The target is an antitoxin Xre/MbcA/ParS toxin-binding domain-containing protein from Saliniramus.

Target sequence (residues cited without a prefix): MDIDQILIKSLVQNGGLTDEDIAAIAGVPIAALAGWKSGHAKPPRHALILADLGHVTEHLAAYYTPDEIRHWLHAPHPQLDGTRPVDLIRHGRSIAVSAVIDRLDGDVFI

Starting antibody Fv (heavy chain H: and light chain L:, each numbered sequentially): VH: QVQLQQSGAELVKPGASVKLSCKASGYIPKFFIFNWVRQRPEQGLEWIGWINHGNGRQQYNEKFKGKATLTTDTSSSTAYMQLSRLTSEDSAVYFCARTTPLDDPMYWGQGTLVTVSA VL: DIVMTQSPATLSVTPGDRVSLSCRASQSISNDLHWYQQKSHESPRLLIKYAKWLESGIPSRFSGSGSGSDFTLSINSVEPEDVGVYYCQNTKKGSATFGAGTKLELK

Structure prediction before any mutation:
């Protein structure tokens, strides 16, 4: 199994995401995702989006089940000014998402 | 459906300690937080502290450090609060509340009346 | 410590009135501000989270506004069942401190 298959498998298994979710978050057609799984090169922007998504889902897995992670990622968050975490990740702003996750140990409303 | 059941009323003497409990039932997520709130007669809500059920991390209102000690039993989904060196100023209703980042609505226990009387 | 100041302490109203309750923080808390209602002899109930996000099951006559240090809870047409005490709560830095409350009562 190559590196891209491993990453996408982890996003599905640990992050609760479908291939359709992953393609939508990366902003690409599903065929592009299939190509990445078969070894086609990812543009650096899309590689970063997938890596950031992987880090975020891994961080959330300490707290949530895969179904809960999928829900959390797609819900508007008041701490993100009503923005969905997936939209921030898509636009390269996963640091803001990580900051919200860092508060889960000590916040009453995350 | 989620419910929080608190232990029964306590009548204690000044200087004593009491241990209150708050048991969560229904859906029990991997991680959630118990908050403890005091309300003295005809007064407002005072936050005491919280404890994370999943990892035991906790934070206290400075006013209650040394007064309140929070613990959990993860196997029974029960939070405990021990109140020490009680005085008449500690006579109040003590509420627990449960939150998670995913759950709406927030759930509250029914409150436990503690009366400190000589 | 962040101090939460609620005003007025008591507000006497007639059903149908539009009312506003103020909550001010001694320093900025962004939108980490929540509103609760407590009716007589009941546990508190969360109304609004993060300044303006209405909790599920709460009537739409309730709304919240503000950010930073100055926050408002509004009831656009008070009903008799709205009698009770309203608390704001700061949760900045993992705190959970409450204001002193505003008592809403009928004239």
């Amino acid at each position: 199994m190559d590196i891209d298959q491993i990453l996408i498998k982890s996003l599905v298994q640990n992050g609760g995401l479908t291939d359709e979710d992953i393609a939508a978050i990366a902003g690409v057609p599903i065929a592009a995702l299939a190509g990445w799984k078969s070894g086609h090169a990812k543009p650096p922007r899309h590689a970063l989006i997938l890596a950031d998504l992987g880090h975020v889902t891994e961080h959330l897995a300490a707290y949530y089940t895969p179904d809960e992670i999928r829900h959390w990622l797609h819900a508007p968050h008041p701490q993100l000014d009503g923005t969905r975490p997936v939209d921030l990740i898509r636009h390269g702003r996963s640091i803001a998402v990580s900051a919200v996750i860092d508060r889960l140990d000590g916040d009453v409303f995350i | 459906q989620v419910q929080l059941q608190q232990s029964g009323a306590e009548l204690v003497k000044p200087g004593a300690s009491v241990k209150l409990s708050c048991k969560a039932s229904g859906y029990i997520p991997k991680f959630f937080i118990f908050n403890w709130v005091r309300q003295r007669p005809e007064q407002g809500l005072e936050w005491i502290g919280w404890i994370n059920h999943g990892n035991g991390r906790q934070q206290y209102n400075e006013k209650f450090k040394g007064k309140a000690t929070l613990t959990t039993d993860t196997s029974s989904s029960t939070a405990y609060m021990q109140l020490s060196r009680l005085t008449s100023e500690d006579s109040a209703v003590y509420f627990c509340a449960r939150t998670t980042p995913l759950d709406d609505p927030m759930y509250w226990g029914q409150g436990t009346l503690v009366t400190v009387s000589a | 410590d962040i101090v939460m100041t609620q005003s007025p302490a008591t507000l006497s109203v007639t059903p149908g009135d539009r009312v506003s309750l103020s909550c001010r923080a001694s320093q900025s808390i962004s939108n980490d501000l929540h509103w609760y209602q407590q009716k007589s002899h009941e546990s508190p109930r969360l109304l609004i989270k993060y300044a303006k996000w209405l909790e599920s099951g709460i009537p739409s006559r309730f709304s919240g506004s503000g950010s930073g240090s100055d926050f408002t809870l509004s009831i656009n047409s008070v009903e008799p069942e709205d009698v009770g005490v309203y608390y704001c709560q700061n949760t900045k830095k993992g705190s959970a401190t409450f204001g002193a409350g505003t008592k809403l009562e009928l004239k």

All structures and binding changes described here are computational predictions, not experimental observations.

The first mutant is H:p.Asn52Asp + L:p.His34Asn. In the starting design, H:Asn52 in CDR-H2 grazes Leu104 and Asp105, and L:His34 in CDR-L1 rests against Phe109. Once the pair is introduced, the predicted interaction weakens, and the starting design remains the current lead. The complex cannot be modelled reliably. A carboxylate near Asp105 may be repelled, or the smaller asparagine may cover Phe109 poorly.

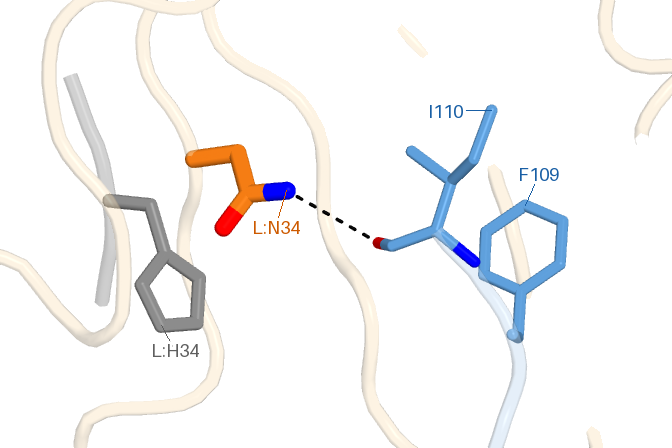
L:p.His34Asn near Phe109 and Ile110, with the old side chain in gray, the new one in orange and target residues in blue. Only one of the repeated predictions is pictured each time, with dashes for its possible hydrogen bonds; a bond that most other predictions lack is treated as absent in the text.

H:p.Lys30Ile replaces a CDR-H1 lysine that hydrogen-bonds to the Ala61 backbone and lies against Tyr63 and Tyr64. The predicted interaction is essentially undisturbed, and the mutation is not kept. Isoleucine cannot make that bond and only brushes Tyr63, Thr65 and Glu68. Gains elsewhere may compensate: H:Arg57 bonds to the Asp105 backbone, H:Trp50 reaches Asp107 and H:Thr99 meets Ile110.

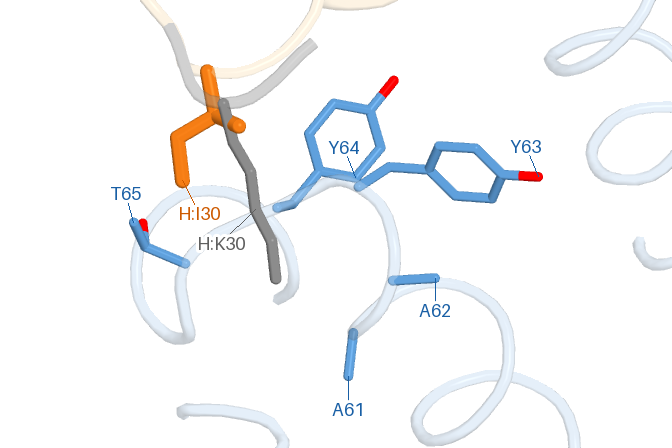
H:p.Lys30Ile beside the target segment from Ala61 to Thr65.

H:p.Trp50Leu + L:p.Thr91Ser shrinks two residues that contact Val108, the tryptophan also covering Gly106. Against the current lead, the computed outcome is a wash, and neither is retained. Both replacements touch this loop only lightly, and H:Asn55 loses its hydrogen bond to Asp105. The contacts do not explain why these losses are tolerated.

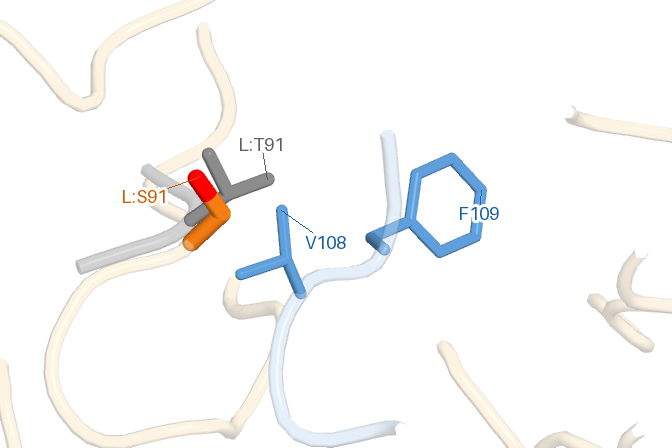
L:p.Thr91Ser with Val108 and Phe109.

In L:p.Asp32Asn + L:p.Tyr50Lys, the original aspartate forms a salt bridge with Arg103, while the CDR-L2 tyrosine contacts Pro78, Gln79 and Phe109 and bonds to the Phe109 backbone. The pair is predicted to strongly disfavor complex formation and is dropped. No dependable binding geometry emerges. Removing both a complementary charge and a broad aromatic surface is the likely cause, although their shares cannot be separated.

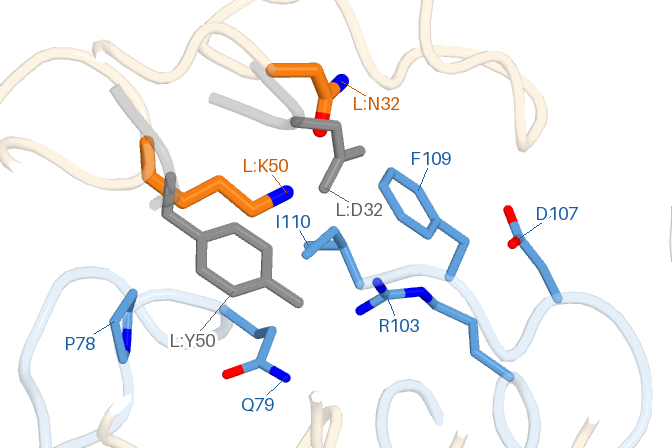
L:p.Tyr50Lys and L:p.Asp32Asn with Pro78, Gln79, Arg103 and Phe109.

H:p.Thr99Tyr + L:p.Ile29Val alters a CDR-H3 threonine that hydrogen-bonds to the Val108 backbone and a CDR-L1 isoleucine with no lasting target contact. With both in place, the modelled interaction strengthens, and this mutant becomes the current lead. H:Tyr99 lies against Phe109 and Ile110, while L:Val29 stays off the target. H:Lys30 gains Thr65, but the H:Asn55 bond to Asp105 and the H:Pro101 contact with Tyr64 lapse. An aromatic ring plausibly suits the hydrophobic C-terminus, though neither mutation is tested alone.

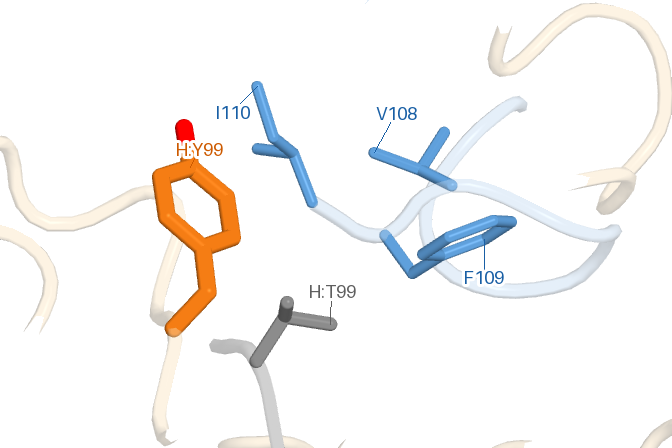
H:p.Thr99Tyr with Val108, Phe109 and Ile110.

The next mutant is H:p.Lys30Arg + H:p.Gly54Leu. The lysine bonds to the Ala61 backbone, runs along Tyr63, Tyr64 and Thr65, and bonds through its own backbone to Glu68; the CDR-H2 glycine makes no persistent contact. Due to these mutations, the predicted interaction is reinforced, and both pass into the current lead. H:Arg30 keeps the lysine's contacts and adds a bond to the Ala62 backbone, while H:Leu54 settles against Tyr63. L:His34, L:Leu46 and L:Tyr50 also pick up Phe109. The guanidinium's ability to bridge neighboring carbonyls and the extra nonpolar cover on Tyr63 may both contribute.

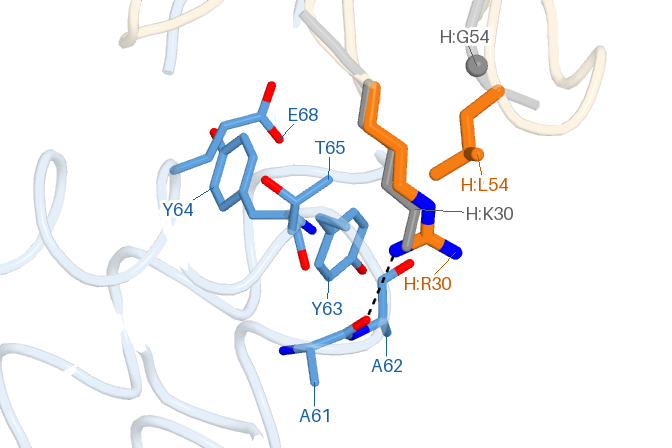
H:p.Lys30Arg and H:p.Gly54Leu with Ala61, Ala62, Tyr63, Tyr64 and Glu68.

L:p.Lys52Ser + L:p.Ser95Asn changes a CDR-L2 lysine that is salt-bridged to Asp81 and a CDR-L3 serine that does not engage the target. Relative to the current lead, the predicted outcome is a loss, so neither is kept. Neither new residue holds a contact, and L:Trp53 also leaves Asp81. In the heavy chain, H:Arg30 releases Ala62 and H:Pro101 releases Leu104. Loss of the charge pair is the simplest explanation.

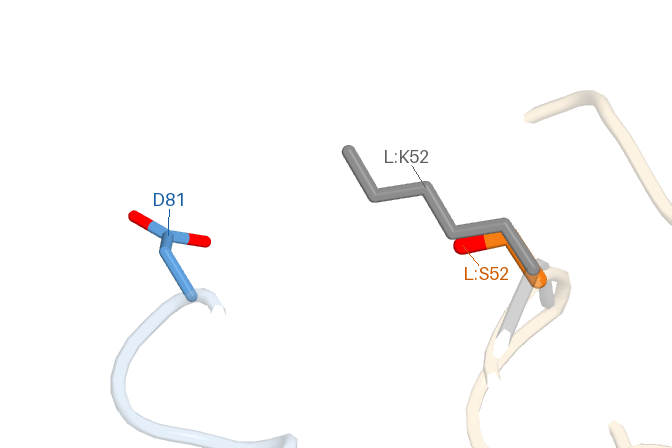
L:p.Lys52Ser with Asp81.

H:p.Phe31Ser + H:p.Tyr99Pro removes two aromatic rings, the first contacting Tyr63, Tyr64 and Leu104 and the second Phe109 and Ile110. The pair is expected to disfavor complex formation severely and is discarded. H:Ser31 merely skims Tyr63, and H:Pro99 meets Val108 and Ile110. Phe109 now contacts H:Asn35 and H:Val37, while H:Leu54 loses Tyr63 and H:Arg30 loses its bonds to Ala62 and Glu68. The smaller residues probably leave hydrophobic surface uncovered and let the target shift.

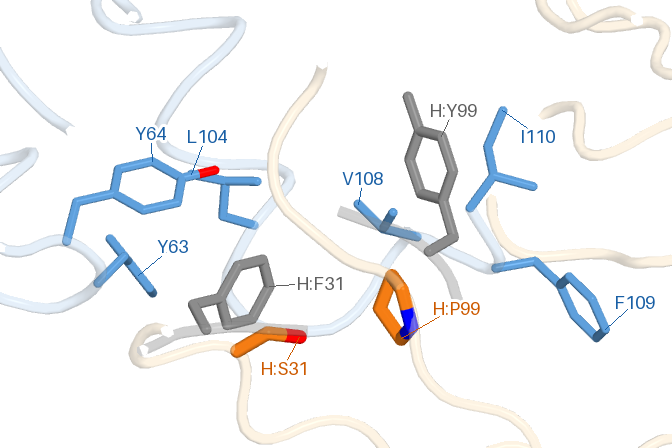
H:p.Tyr99Pro and H:p.Phe31Ser with Tyr63, Tyr64, Leu104 and Val108 to Ile110.

H:p.Pro101Ile + L:p.Trp53Leu replaces a CDR-H3 proline touching Leu104 and a CDR-L2 tryptophan spanning Pro78, Asp81 and Gly82. Once these are introduced, the predicted interaction weakens sharply, and the current lead stands. The model gives no trustworthy arrangement of the complex. Leucine may be too small to stand in for the flat indole, or isoleucine may fit the CDR-H3 site poorly.

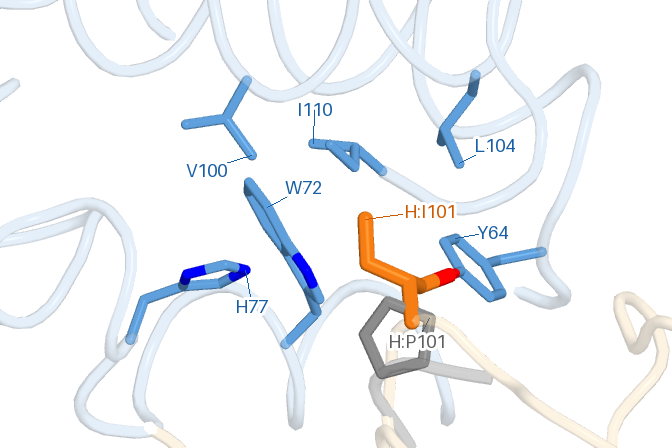
H:p.Pro101Ile among Tyr64, Trp72, Leu104 and Ile110.

H:p.Arg30Asp + L:p.Gln89Val changes the arginine that engages Ala61 through Thr65 and Glu68, together with a CDR-L3 glutamine in marginal contact with Phe109. Due to this pair, the computed interaction is badly undermined, and it is not carried forward. The docking is too uncertain to assign contacts. Since isoleucine is tolerated at H:30, losing the positive charge seems an insufficient explanation. A carboxylate facing backbone carbonyls and Glu68 may be actively unfavorable, though L:Val89 could also contribute.

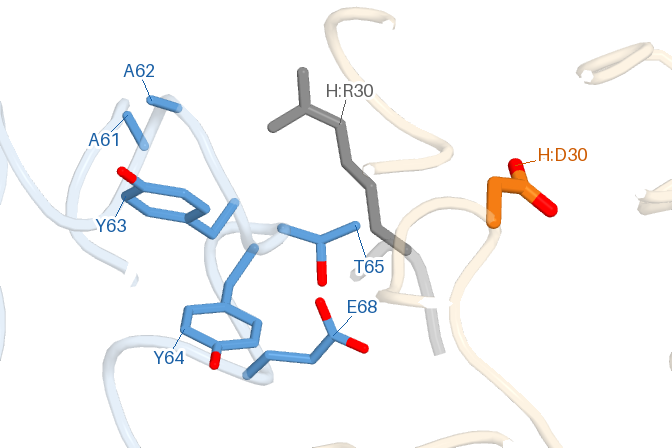
H:p.Arg30Asp with Ala61, Ala62, Tyr63, Tyr64 and Glu68.

H:p.Thr100Ile affects a CDR-H3 residue that only brushes Tyr64. The modelled outcome against the current lead is a loss, and threonine stays. Isoleucine finds no stable contact, H:Arg30 loses its bonds to Ala62 and Glu68, and L:His34 leaves Phe109. The effect appears indirect, perhaps arising from a change in loop shape.

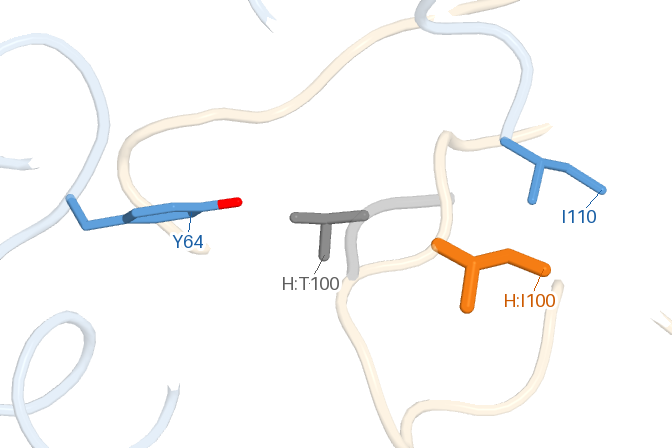
H:p.Thr100Ile with Tyr64 and Ile110.

H:p.Asn52Lys replaces an asparagine that, in the current lead, makes only glancing contact with Asp105. The mutation is predicted to favor complex formation and joins the current lead. H:Lys52 hydrogen-bonds to the backbones of Leu104 and Asp107 and lies along Asp105. H:Tyr99 and L:Thr91 gain Val108, and L:Tyr50 bonds to the Ile110 backbone. A long, cationic donor probably suits the carbonyls of this acidic stretch, consistent with the predicted loss for the earlier mutant carrying aspartate here.

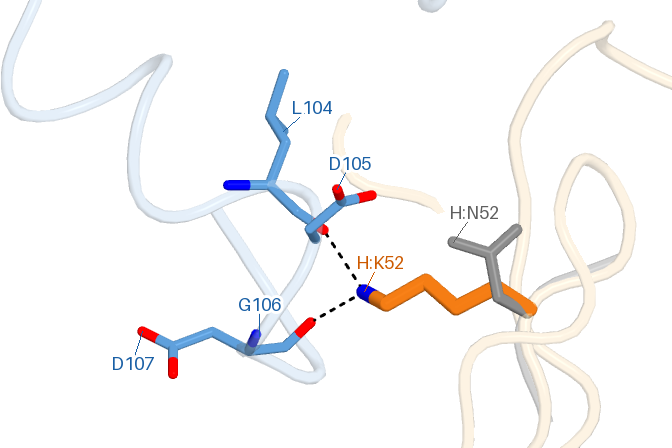
H:p.Asn52Lys with Leu104, Asp105, Gly106 and Asp107.

H:p.Pro101Val revisits the proline that contacts Leu104. Once valine is introduced, the predicted interaction persists largely unaltered, and proline is retained. H:Val101 contacts Phe109 and Ile110 instead, apparently trading one hydrophobic contact for a comparable one. The proline ring therefore seems dispensable, and the earlier result with isoleucine may reflect its extra bulk or the accompanying L:p.Trp53Leu.

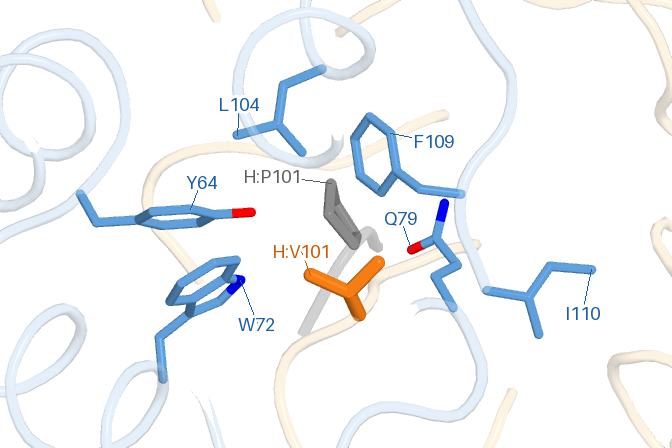
H:p.Pro101Val among Tyr64, Trp72, Leu104, Phe109 and Ile110.

In H:p.Arg57Lys + L:p.Trp53Thr, the original CDR-H2 arginine lies against Asp105 and bonds to its backbone, and the tryptophan covers Pro78 and Gly82. Due to these mutations, the modelled interaction is undermined, and neither is adopted. H:Lys57 still touches Asp105 but lacks the hydrogen bond, and L:Thr53 reaches only Pro78. A new bond from the H:Leu102 backbone to His71 evidently does not compensate. Both mutants that shrink L:Trp53 fare worse, suggesting that the indole matters, although each carries a second mutation.

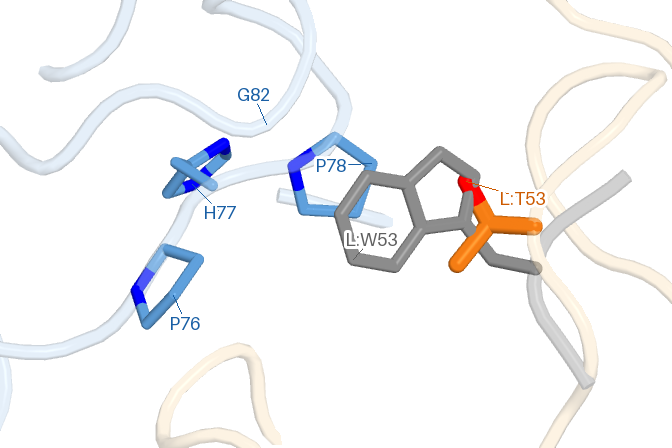
L:p.Trp53Thr with Pro76, His77, Pro78 and Gly82.

L:p.Gly94Ser adds a side chain to a CDR-L3 glycine whose backbone hydrogen-bonds to Asp107. With the current lead as the point of comparison, the predicted outcome is a loss, and glycine is kept. L:Ser94 bonds to the Gly106 backbone instead, and L:Thr91 loses Val108. Glycine may permit a close approach or backbone conformation that serine cannot match.

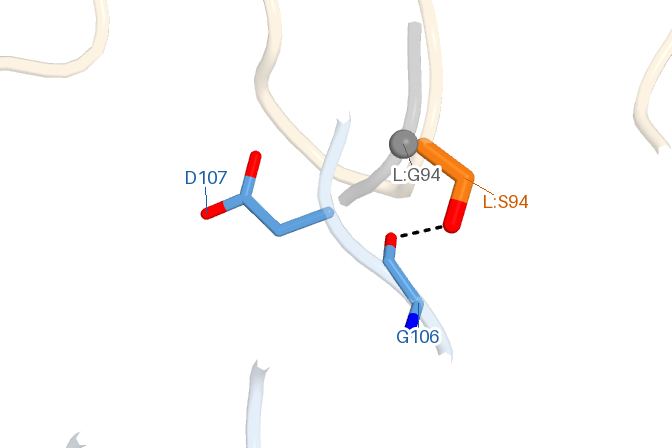
L:p.Gly94Ser with Gly106 and Asp107.

H:p.Phe31Val + H:p.Ile33Glu alters two CDR-H1 residues: the phenylalanine set against Tyr63, Tyr64 and Leu104, and an isoleucine contacting Val108. The pair is predicted to disfavor complex formation heavily and is set aside. H:Val31 retains only Tyr63, and H:Glu33 bonds to the backbone of Phe109, which now meets H:Asn35, H:Val37 and H:Trp47. The contacts of H:Tyr99 with Val108 and H:Arg57 with Asp105 disappear, as does the H:Arg30 bond to Glu68. Losing the ring while placing a charge beside hydrophobic residues probably displaces the target's tail.

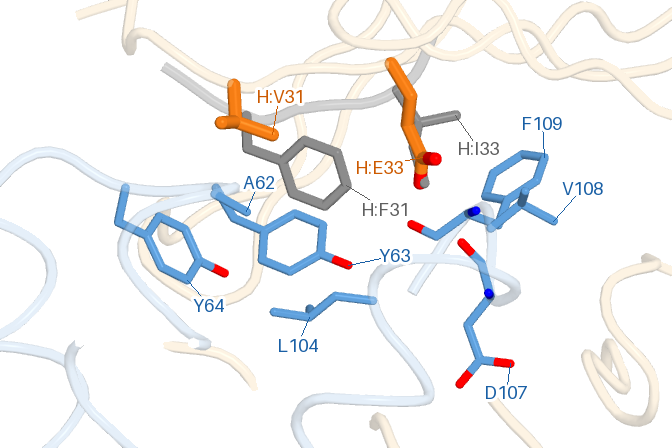
H:p.Phe31Val and H:p.Ile33Glu with Tyr63, Tyr64, Leu104, Val108 and Phe109.

H:p.Asp104Tyr + L:p.Ala96Ile enlarges a CDR-H3 aspartate with no steady partner on the target and a CDR-L3 alanine that grazes Val108. With both introduced, the computed interaction weakens, and the current lead is unchanged. H:Tyr104 remains unengaged, L:Ile96 presses against Val108, and H:Pro101 gains Ile110. However, H:Lys52 loses its bond to Asp107, and H:Asn55 and H:Arg57 lose contacts with Asp105. Added bulk at Val108 may push this segment away from CDR-H2, though the tyrosine could also act indirectly.

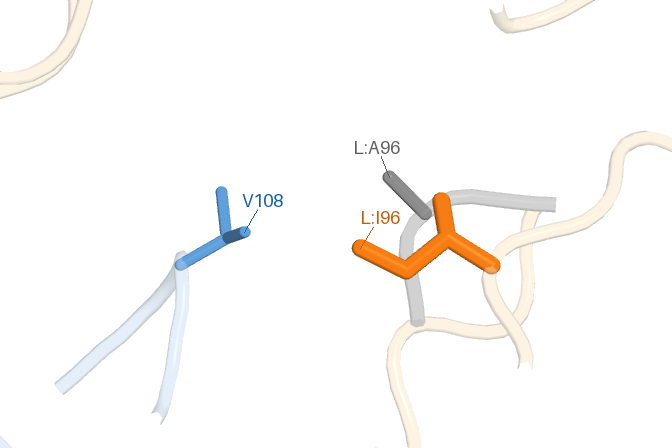
L:p.Ala96Ile with Val108.

The best design overall carries H:p.Lys30Arg + H:p.Asn52Lys + H:p.Gly54Leu + H:p.Thr99Tyr + L:p.Ile29Val. It is predicted to bind far better than the starting design, and its interface is modelled with confidence.

Final sequence: VH: QVQLQQSGAELVKPGASVKLSCKASGYIPRFFIFNWVRQRPEQGLEWIGWIKHLNGRQQYNEKFKGKATLTTDTSSSTAYMQLSRLTSEDSAVYFCARYTPLDDPMYWGQGTLVTVSA VL: DIVMTQSPATLSVTPGDRVSLSCRASQSVSNDLHWYQQKSHESPRLLIKYAKWLESGIPSRFSGSGSGSDFTLSINSVEPEDVGVYYCQNTKKGSATFGAGTKLELK

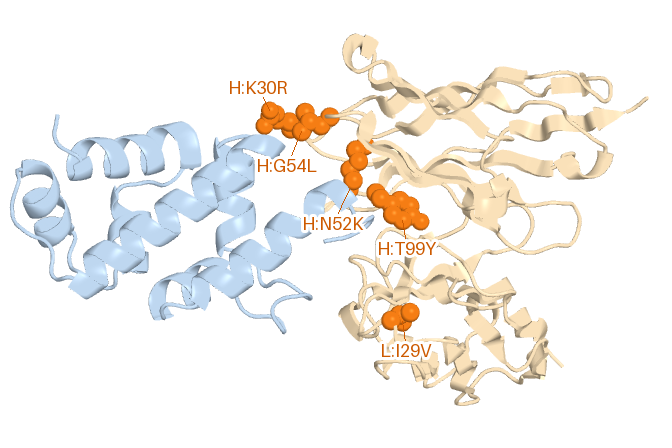
The final complex, with the target in pale blue, the binder in pale orange and side chains that differ from the start as orange spheres.

For this target, the predictions favor long, cationic hydrogen-bond donors facing backbone carbonyls: H:Arg30 at Ala61, H:Lys52 at Leu104 and Asp107, and H:Arg57 at Asp105. Of these, only H:Lys52 is shown to improve predicted binding on its own. Further polar contacts pair H:Tyr27 with Glu68, H:Asn55 with Asp105, acidic L:Asp32 with Arg103, and the L:Gly94 backbone with Asp107.

The predictions also favor aromatic cover for the nonpolar surfaces: H:Phe31 over Tyr63, Tyr64 and Leu104, L:Tyr50 and L:Trp53 around Pro78, and H:Tyr99 at the C-terminal tail, where it ultimately contacts Val108. Aliphatic H:Ile33 also meets Val108, H:Leu102 lies against Tyr64, Glu68 and Trp72, and H:101 accepts proline or valine. H:Trp50 and L:Thr91 tolerate smaller replacements.

The models argue against acidic residues at H:30, H:33 and H:52, smaller side chains at H:31, L:50 and L:53, removal of the charges at L:32 and L:52, and added bulk at H:100, L:94 and L:96. Of these cautions, only those at H:100 and L:94 rest on single mutations; the others are inferred from pairs.